Interviewer: The target is a DUF2383 domain-containing protein from the Bacteroidota/Chlorobiota group.

Target sequence: MSSLNTLERLIEEELDAMEAHQEEEEKVGDPKLKLVFHRLAELRAQGVAALQSYLNEVRPIAEVTRQINEMF

Starting minibinder: NKVIKAVKKILEKAKDPIVKKAAKLVLKAVKKRVKKEGEEPTIEEVTKIAEKLLDEFNLSPSEIAALKKVIRKLKKEIKEMEEA

Predicted complex (target, then binder):
């Protein structure tokens, strides 16, 4: 149970980091540094996608199992 | 209609084309739900709608992250509307 809450928190942290990299990309003037921050933001988005995909696979199953157990 | 107003506001303010796409997908799904059910979804129901969009469309990681950003912003907007 707490592991699902932990994963949701980690997704929020990855979104925060992604936004920070995107903001830095806008601020910096050096095109090479802009590219670095762009790539860092893309990596964070991949982490969000991976974590979200796992949650999508397991959350509905856990909810159904709990509901069934509570009926009996 | 708080949820639709909030999503439209997010769409209007979005500068990133990927975030605009994500907001449009959410808006379309919410409008479809309202038409089918006769009432607005809760924020929890919108989150489930967004998860279904991941299954219905072959979204890239950036599009998935943008969808999560839209849901995060939507939660914030709804909370502010209820506190006003």
């Amino acid at each position: 149970m707490s592991s699902l809450n932990t994963l949701e928190r980690l997704i929020e942290e990855e979104l925060d980091a992604m936004e920070a990299h995107q903001e830095e990309e806008e601020k910096v003037g050096d095109p090479k540094l802009k590219l670095v921050f762009h790539r860092l933001a893309e990596l964070r988005a991949q982490g969000v996608a991976a974590l979200q995909s796992y949650l999508n696979e397991v959350r509905p199953i856990a909810e159904v199992t709990r509901q069934i157990n509570e009926m009996f | 209609n708080k949820v639709i107003k909030a999503v439209k506001k997010i769409l209007e303010k979005a500068k990133d084309p990927i975030v605009k796409k994500a907001a449009k997908l959410v808006l379309k799904a919410v409008k479809k739900r309202v038409k089918k059910e006769g009432e607005e979804p809760t924020i929890e129901e919108v989150t489930k709608i967004a998860e279904k969009l991941l299954d219905e469309f072959n979204l890239s990681p950036s599009e998935i992250a943008a969808l999560k950003k839209v849901i995060r912003k939507l939660k914030k907007e709804i909370k502010e509307m209820e506190e006003a």

Designer: Every structure and binding effect discussed here is computed, not measured.

Interviewer: What verdict would you give swapping the binder's Leu54 to Tyr, Ala65 to Gly and Arg72 to Ser?

Designer: Unfavourable; predicted binding goes down, and the variant cannot be placed reliably. In the starting design, Leu54 rests against the target's Gln52, Ala65 against its Met18, Ala45 and Val48, and Arg72 forms salt bridges with its Glu12, Asp16 and Glu19. Serine cannot span that acidic patch and glycine tends to loosen helices, but the blame can't be divided.

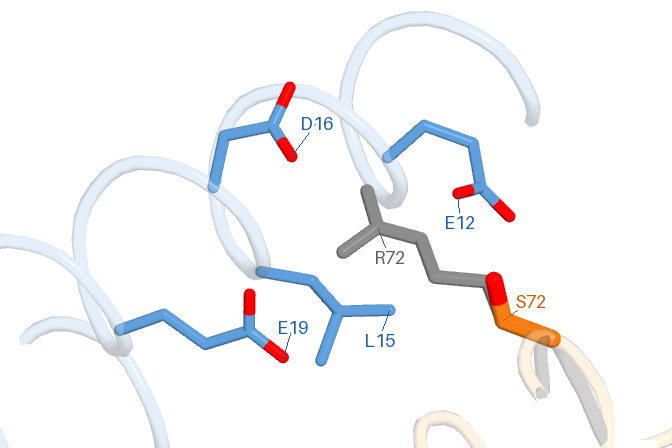
Arg72 to Ser, overlaid on the earlier pose near Glu12, Leu15, Asp16 and Glu19, with the old side chain gray, the new orange and target residues blue. In every panel, a dashed line is a polar contact in that particular model; some don't hold up in repeat predictions, and the text doesn't count them.

Interviewer: Where does a variant with Ala65 to Asp, Lys69 to Met and Arg72 to Val land relative to the running best?

Designer: Below it in the predictions, with no dependable pose. Lys69 and Arg72 give up their salt bridges to the target's acids, while Asp65 brings charge to a greasy spot. Any of these could hurt.

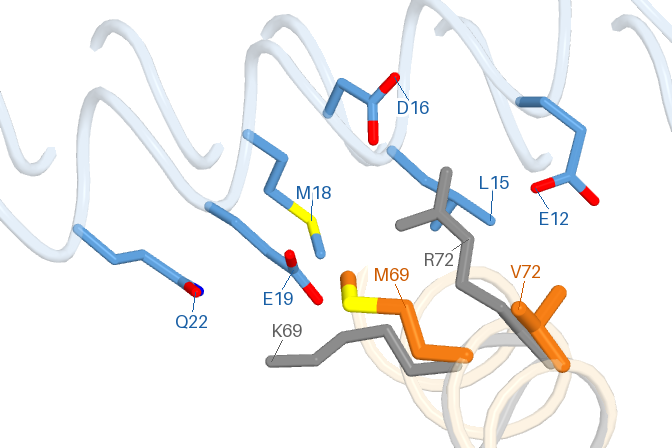
Lys69 to Met and Arg72 to Val, overlaid on the earlier pose near the target's Glu12, Asp16, Met18 and Glu19.

Interviewer: Is this binder improved by Lys69 to Leu with Arg72 to His?

Designer: It appears so computationally, and this becomes the running best. Leu69 trades a salt bridge for nonpolar contact with the target's Leu15, still touching its Glu19. His72 hydrogen-bonds to the acids that arginine held. The pose shifts, letting the binder's Lys73 pair with the target's Glu19 and its Lys15 with the target's Glu26. Neither swap can be credited alone.

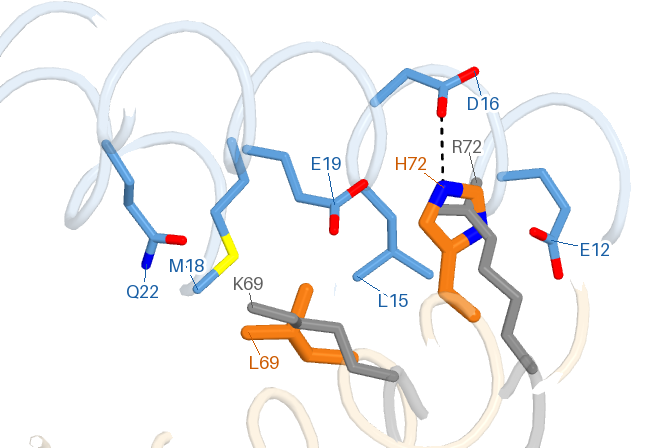
Lys69 to Leu and Arg72 to His beside the target's Glu12, Leu15, Asp16 and Glu19.

Interviewer: Which direction does binding move with Lys75 to Tyr?

Designer: Sharply downward in the prediction, leaving no trustworthy pose. Lys75, on the binder's fourth helix, forms a salt bridge with the target's Glu12. A bulky neutral ring cannot replace that and may fit poorly.

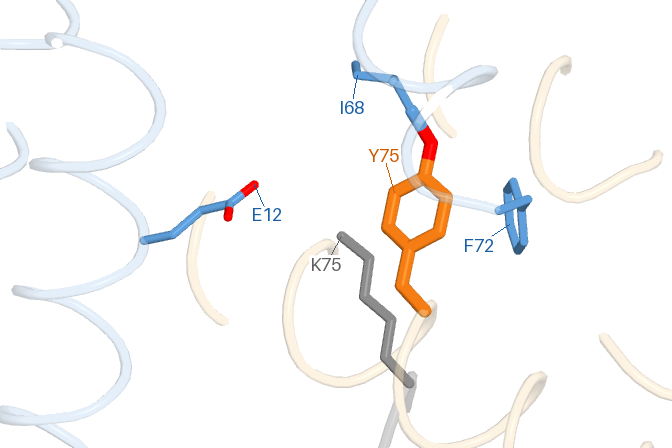
Lys75 to Tyr near the target's Glu12, Ile68 and Phe72.

Interviewer: Should I expect Asp55 to Phe, Lys68 to Arg and Lys76 to Glu to leave binding intact, or change it?

Designer: Expect a change for the worse. Phe55 makes fuller contact with the target's Asn56, and Arg68 gains a salt bridge to its Glu8. But Glu76 replaces bridges to the target's Asp16 and Glu19 with a like charge beside Asp16, and the binder's His72 loses hydrogen bonds as the pose shifts. Repulsion is a plausible cause, though not isolated.

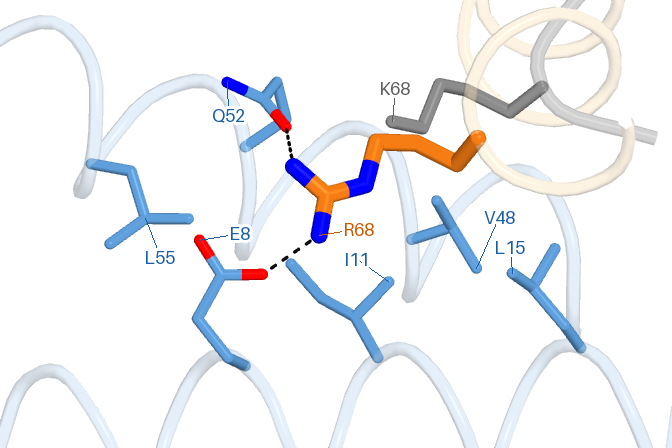
Lys68 to Arg among the target's Glu8, Ile11, Leu15, Val48 and Gln52.

Interviewer: Consider Glu51 to His with Lys75 to Arg. Does that raise, lower, or preserve binding?

Designer: It lowers predicted binding greatly, and the pose becomes uncertain. His51 forfeits a salt bridge with the target's Arg59. Arg75 keeps the charge that pairs with the target's Glu12, so if it contributes to the drop, shape may be the reason.

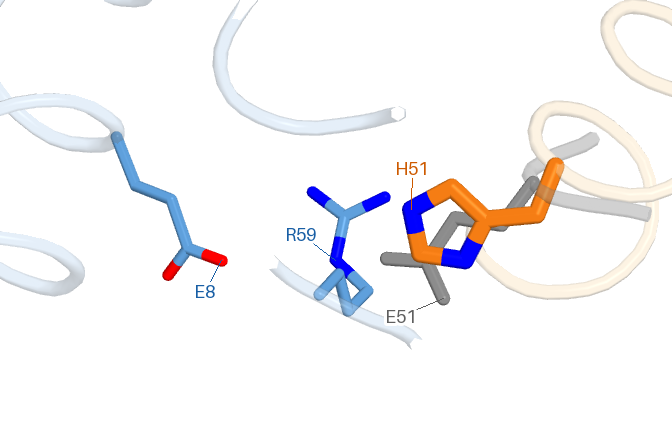
Glu51 to His near the target's Glu8 and Arg59.

Interviewer: What is your verdict on the binder's Val46 to Leu?

Designer: Favourable; predicted binding goes up, and the swap is kept. Neither side chain at this third-helix position touches the target steadily. The pose shifts, and the binder actually loses His72's hydrogen bonds to the target's Glu12 and Glu19, along with Lys75's salt bridge. The contacts don't explain the gain; leucine may simply suit the helix better.

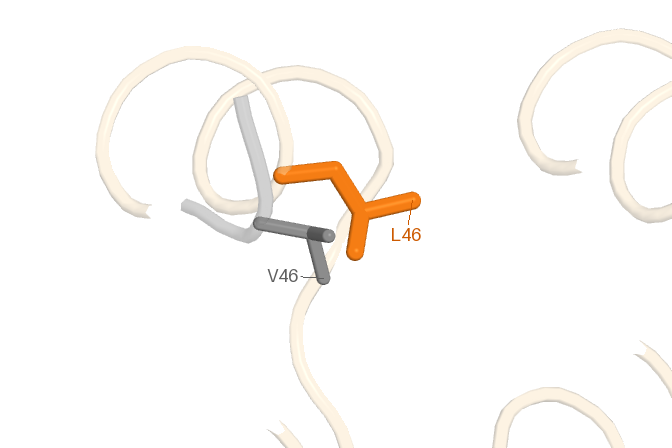
Val46 to Leu, with no target residue close enough to draw.

Interviewer: Where does Lys75 to Phe land against the running best?

Designer: Far below it by prediction, without a reliable pose. Lys75 now only grazes the target's Glu12, so lost contact hardly accounts for this. As with tyrosine, a ring seems unwelcome here.

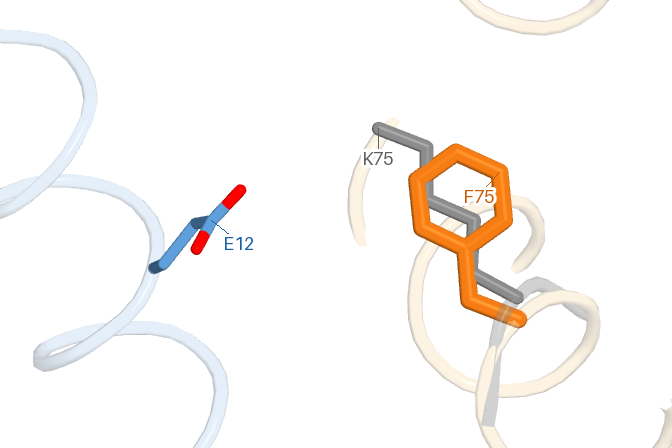
Lys75 to Phe, overlaid on the earlier pose near the target's Glu12.

Interviewer: Is the binder improved by Glu51 to Asp, Lys68 to Arg and Leu69 to Gly?

Designer: It appears not; modelled binding worsens greatly and no pose is convincing. Glycine removes the side chain lying against the target's Leu15 and Glu19, and may weaken the helix. The shorter Asp51 might also miss the target's Arg59. Arg68's own effect is hidden among these.

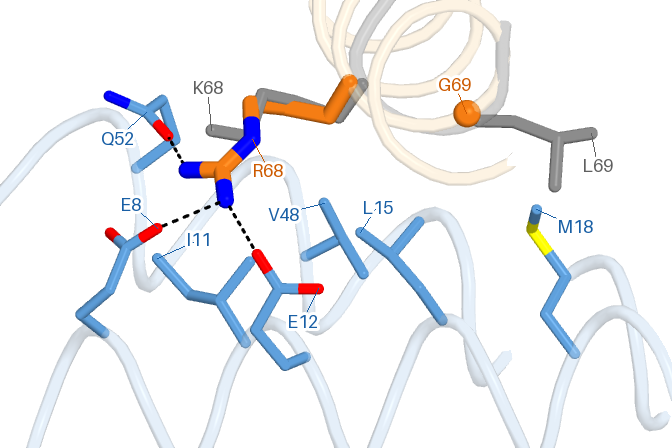
Lys68 to Arg and Leu69 to Gly near the target's Glu8, Leu15, Met18, Val48 and Gln52.

Interviewer: Which way does binding move with Lys73 to Glu?

Designer: Steeply downward in the calculations, which find no secure placement. Lys73 forms a salt bridge with the target's Glu19, so reversing its charge probably turns attraction into repulsion.

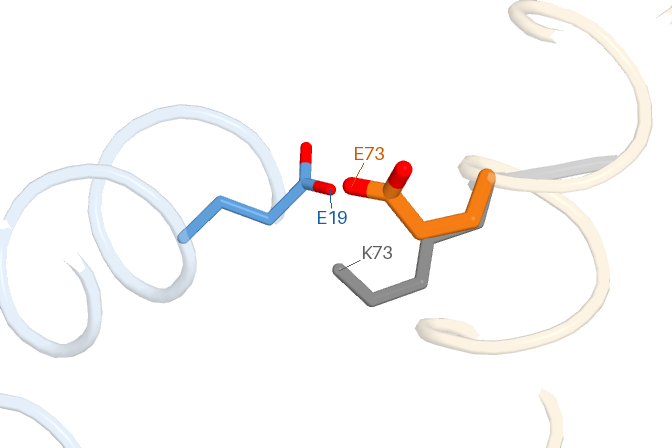
Lys73 to Glu, overlaid on the earlier pose near the target's Glu19.

Interviewer: Should I expect Lys68 to Arg, on its own, to change binding?

Designer: Yes, it is predicted to change it for the better, and it joins the running best. Like lysine, arginine lies against the target's Leu15 and Val48 and hydrogen-bonds to its Gln52. Its longer reach adds a salt bridge to the target's Glu8, the likely source of the gain. The earlier variants carrying it presumably suffer from their other swaps.

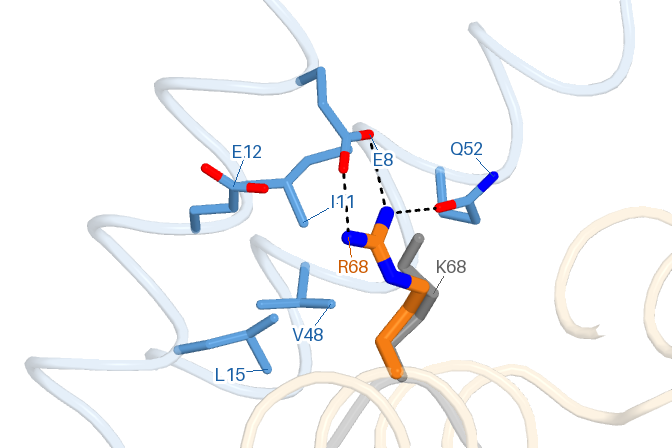
Lys68 to Arg beside the target's Glu8, Leu15, Val48 and Gln52.

Interviewer: Consider the binder's Glu37 to Tyr, Glu56 to Leu and Arg68 to Tyr. Do they raise, lower, or preserve binding?

Designer: They lower it severely in the model, and the pose is no longer dependable. Neither glutamate has steady contact with the target, so suspicion falls on Tyr68, which cannot form the salt bridge to the target's Glu8.

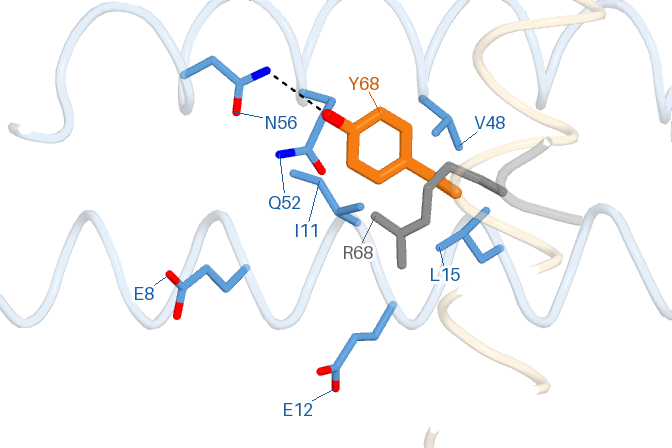
Arg68 to Tyr near the target's Glu8, Leu15, Val48 and Gln52.

Interviewer: What verdict would you give Glu37 to Tyr alone?

Designer: Neutral; predicted binding is about flat, so it isn't kept. This second-helix position stays clear of the target, although a salt bridge appears between the binder's Asp55 and the target's Arg59. That points to the other swaps in the previous variant.

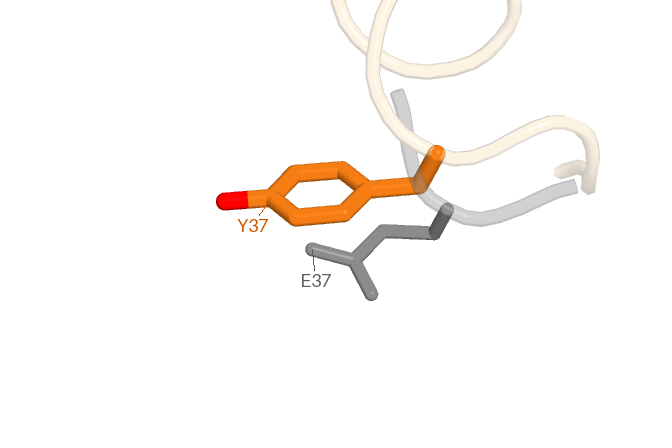
Glu37 to Tyr, with no target residue near enough to show.

Interviewer: Where does Arg68 to Tyr with Lys75 to Arg land?

Designer: Far below the running best, the prediction says, with no credible pose. Tyr68 again sacrifices the pairing with the target's Glu8, while Lys75 has no steady contact to lose. Each swap also appears in another heavy loss, but never alone, so both remain suspects.

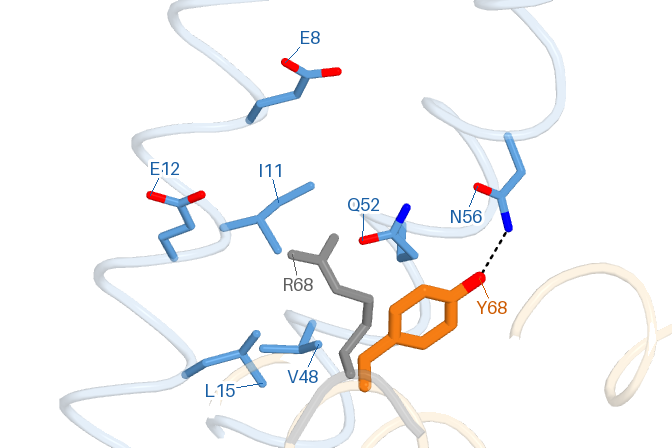
Arg68 to Tyr amid the target's Glu8, Ile11, Leu15, Val48 and Gln52.

Interviewer: Is the binder improved by swapping its Val19 to Thr?

Designer: It appears not; computed binding hardly changes, and valine stays. Neither residue contacts the target steadily. The binder's Leu69 picks up the target's Met18, while its Lys73 loses the bridge to the target's Glu19. That suggests Glu73's penalty comes more from repulsion than from the missing bridge.

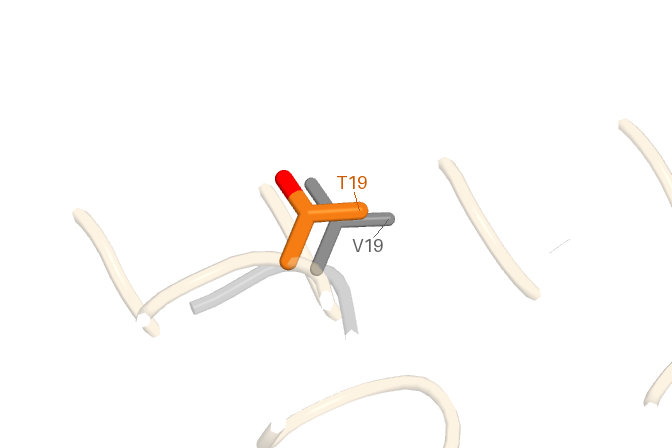
Val19 to Thr, with no target residue within drawing range.

Interviewer: Which direction does binding move with the binder's Lys48 to Ala, Glu51 to Arg and Leu54 to Met?

Designer: Upward in the prediction, and all are carried forward. The pose shifts, and Arg51 exchanges the salt bridge with the target's Arg59 for hydrogen bonds to its Asn56, backbone included, and contact with its Ile61. Met54 keeps leucine's contact with the target's Gln52, while Ala48 brushes the target's Val64 and Ile68. Arg51 changes the contacts most, but its share isn't isolated.

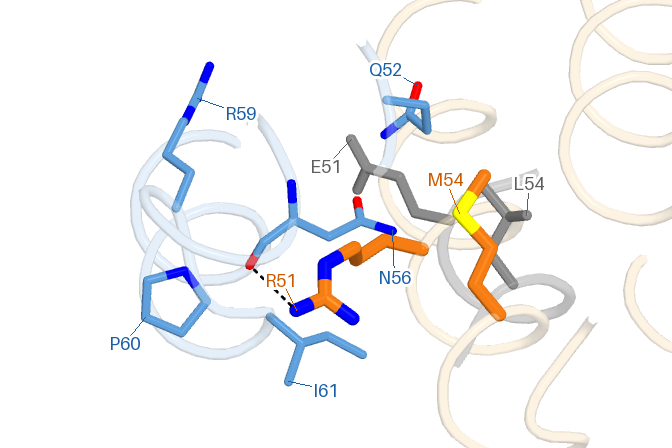
Glu51 to Arg and Leu54 to Met beside the target's Gln52, Asn56, Arg59 and Ile61.

Interviewer: Should I expect Thr42 to Asp to leave binding intact, or change it?

Designer: Expect it to stay roughly intact; the running best keeps threonine. This binder loop residue only skims the target's Phe72, and aspartate makes no steady contact, so little seems at stake.

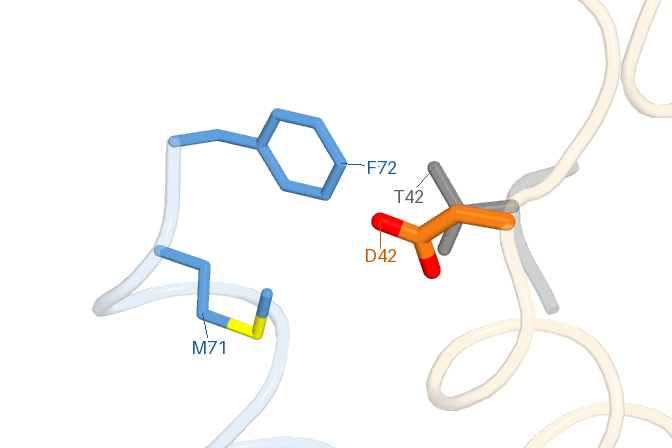
Thr42 to Asp near the target's Met71 and Phe72.

Interviewer: Which design is best overall?

Designer: The one combining Val46 to Leu, Lys48 to Ala, Glu51 to Arg, Leu54 to Met, Lys68 to Arg, Lys69 to Leu and Arg72 to His. It is predicted to bind far better than the start, with a confidently modelled interface.

Final sequence: NKVIKAVKKILEKAKDPIVKKAAKLVLKAVKKRVKKEGEEPTIEELTAIARKLMDEFNLSPSEIAALRLVIHKLKKEIKEMEEA

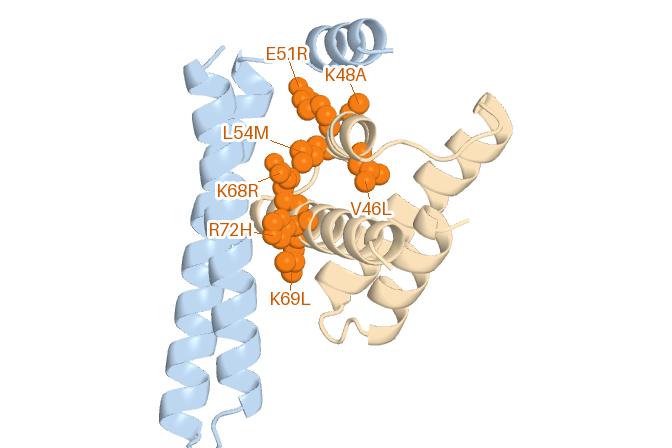
The whole final complex, with the target pale blue, the binder pale orange and side chains that differ from the start as orange spheres.

Interviewer: What does this target want from a binder?

Designer: The predictions favour a helix that covers the target's Leu15, Ala45 and Val48 while complementing the surrounding acids. On the binder, that means arginine at 68 to reach the target's Glu8 and Gln52, and nonpolar Leu69 together with hydrogen-bonding His72. The best design also keeps small Ala65, with Lys73 and Lys76 facing the target's Glu19 and Asp16. On the neighbouring binder helix, the predictions favour Arg51 against the target's Asn56 and Ile61, accompanied by Met54 and Ala48, plus Leu46 away from the interface.

They argue against an acid at binder position 73 or a ring at 75, where lysine is the safest choice. With less certainty, since these swaps come only in groups, they disfavour acids at 65 and 76, tyrosine at 68, glycine at 65 or 69, and serine or valine at 72.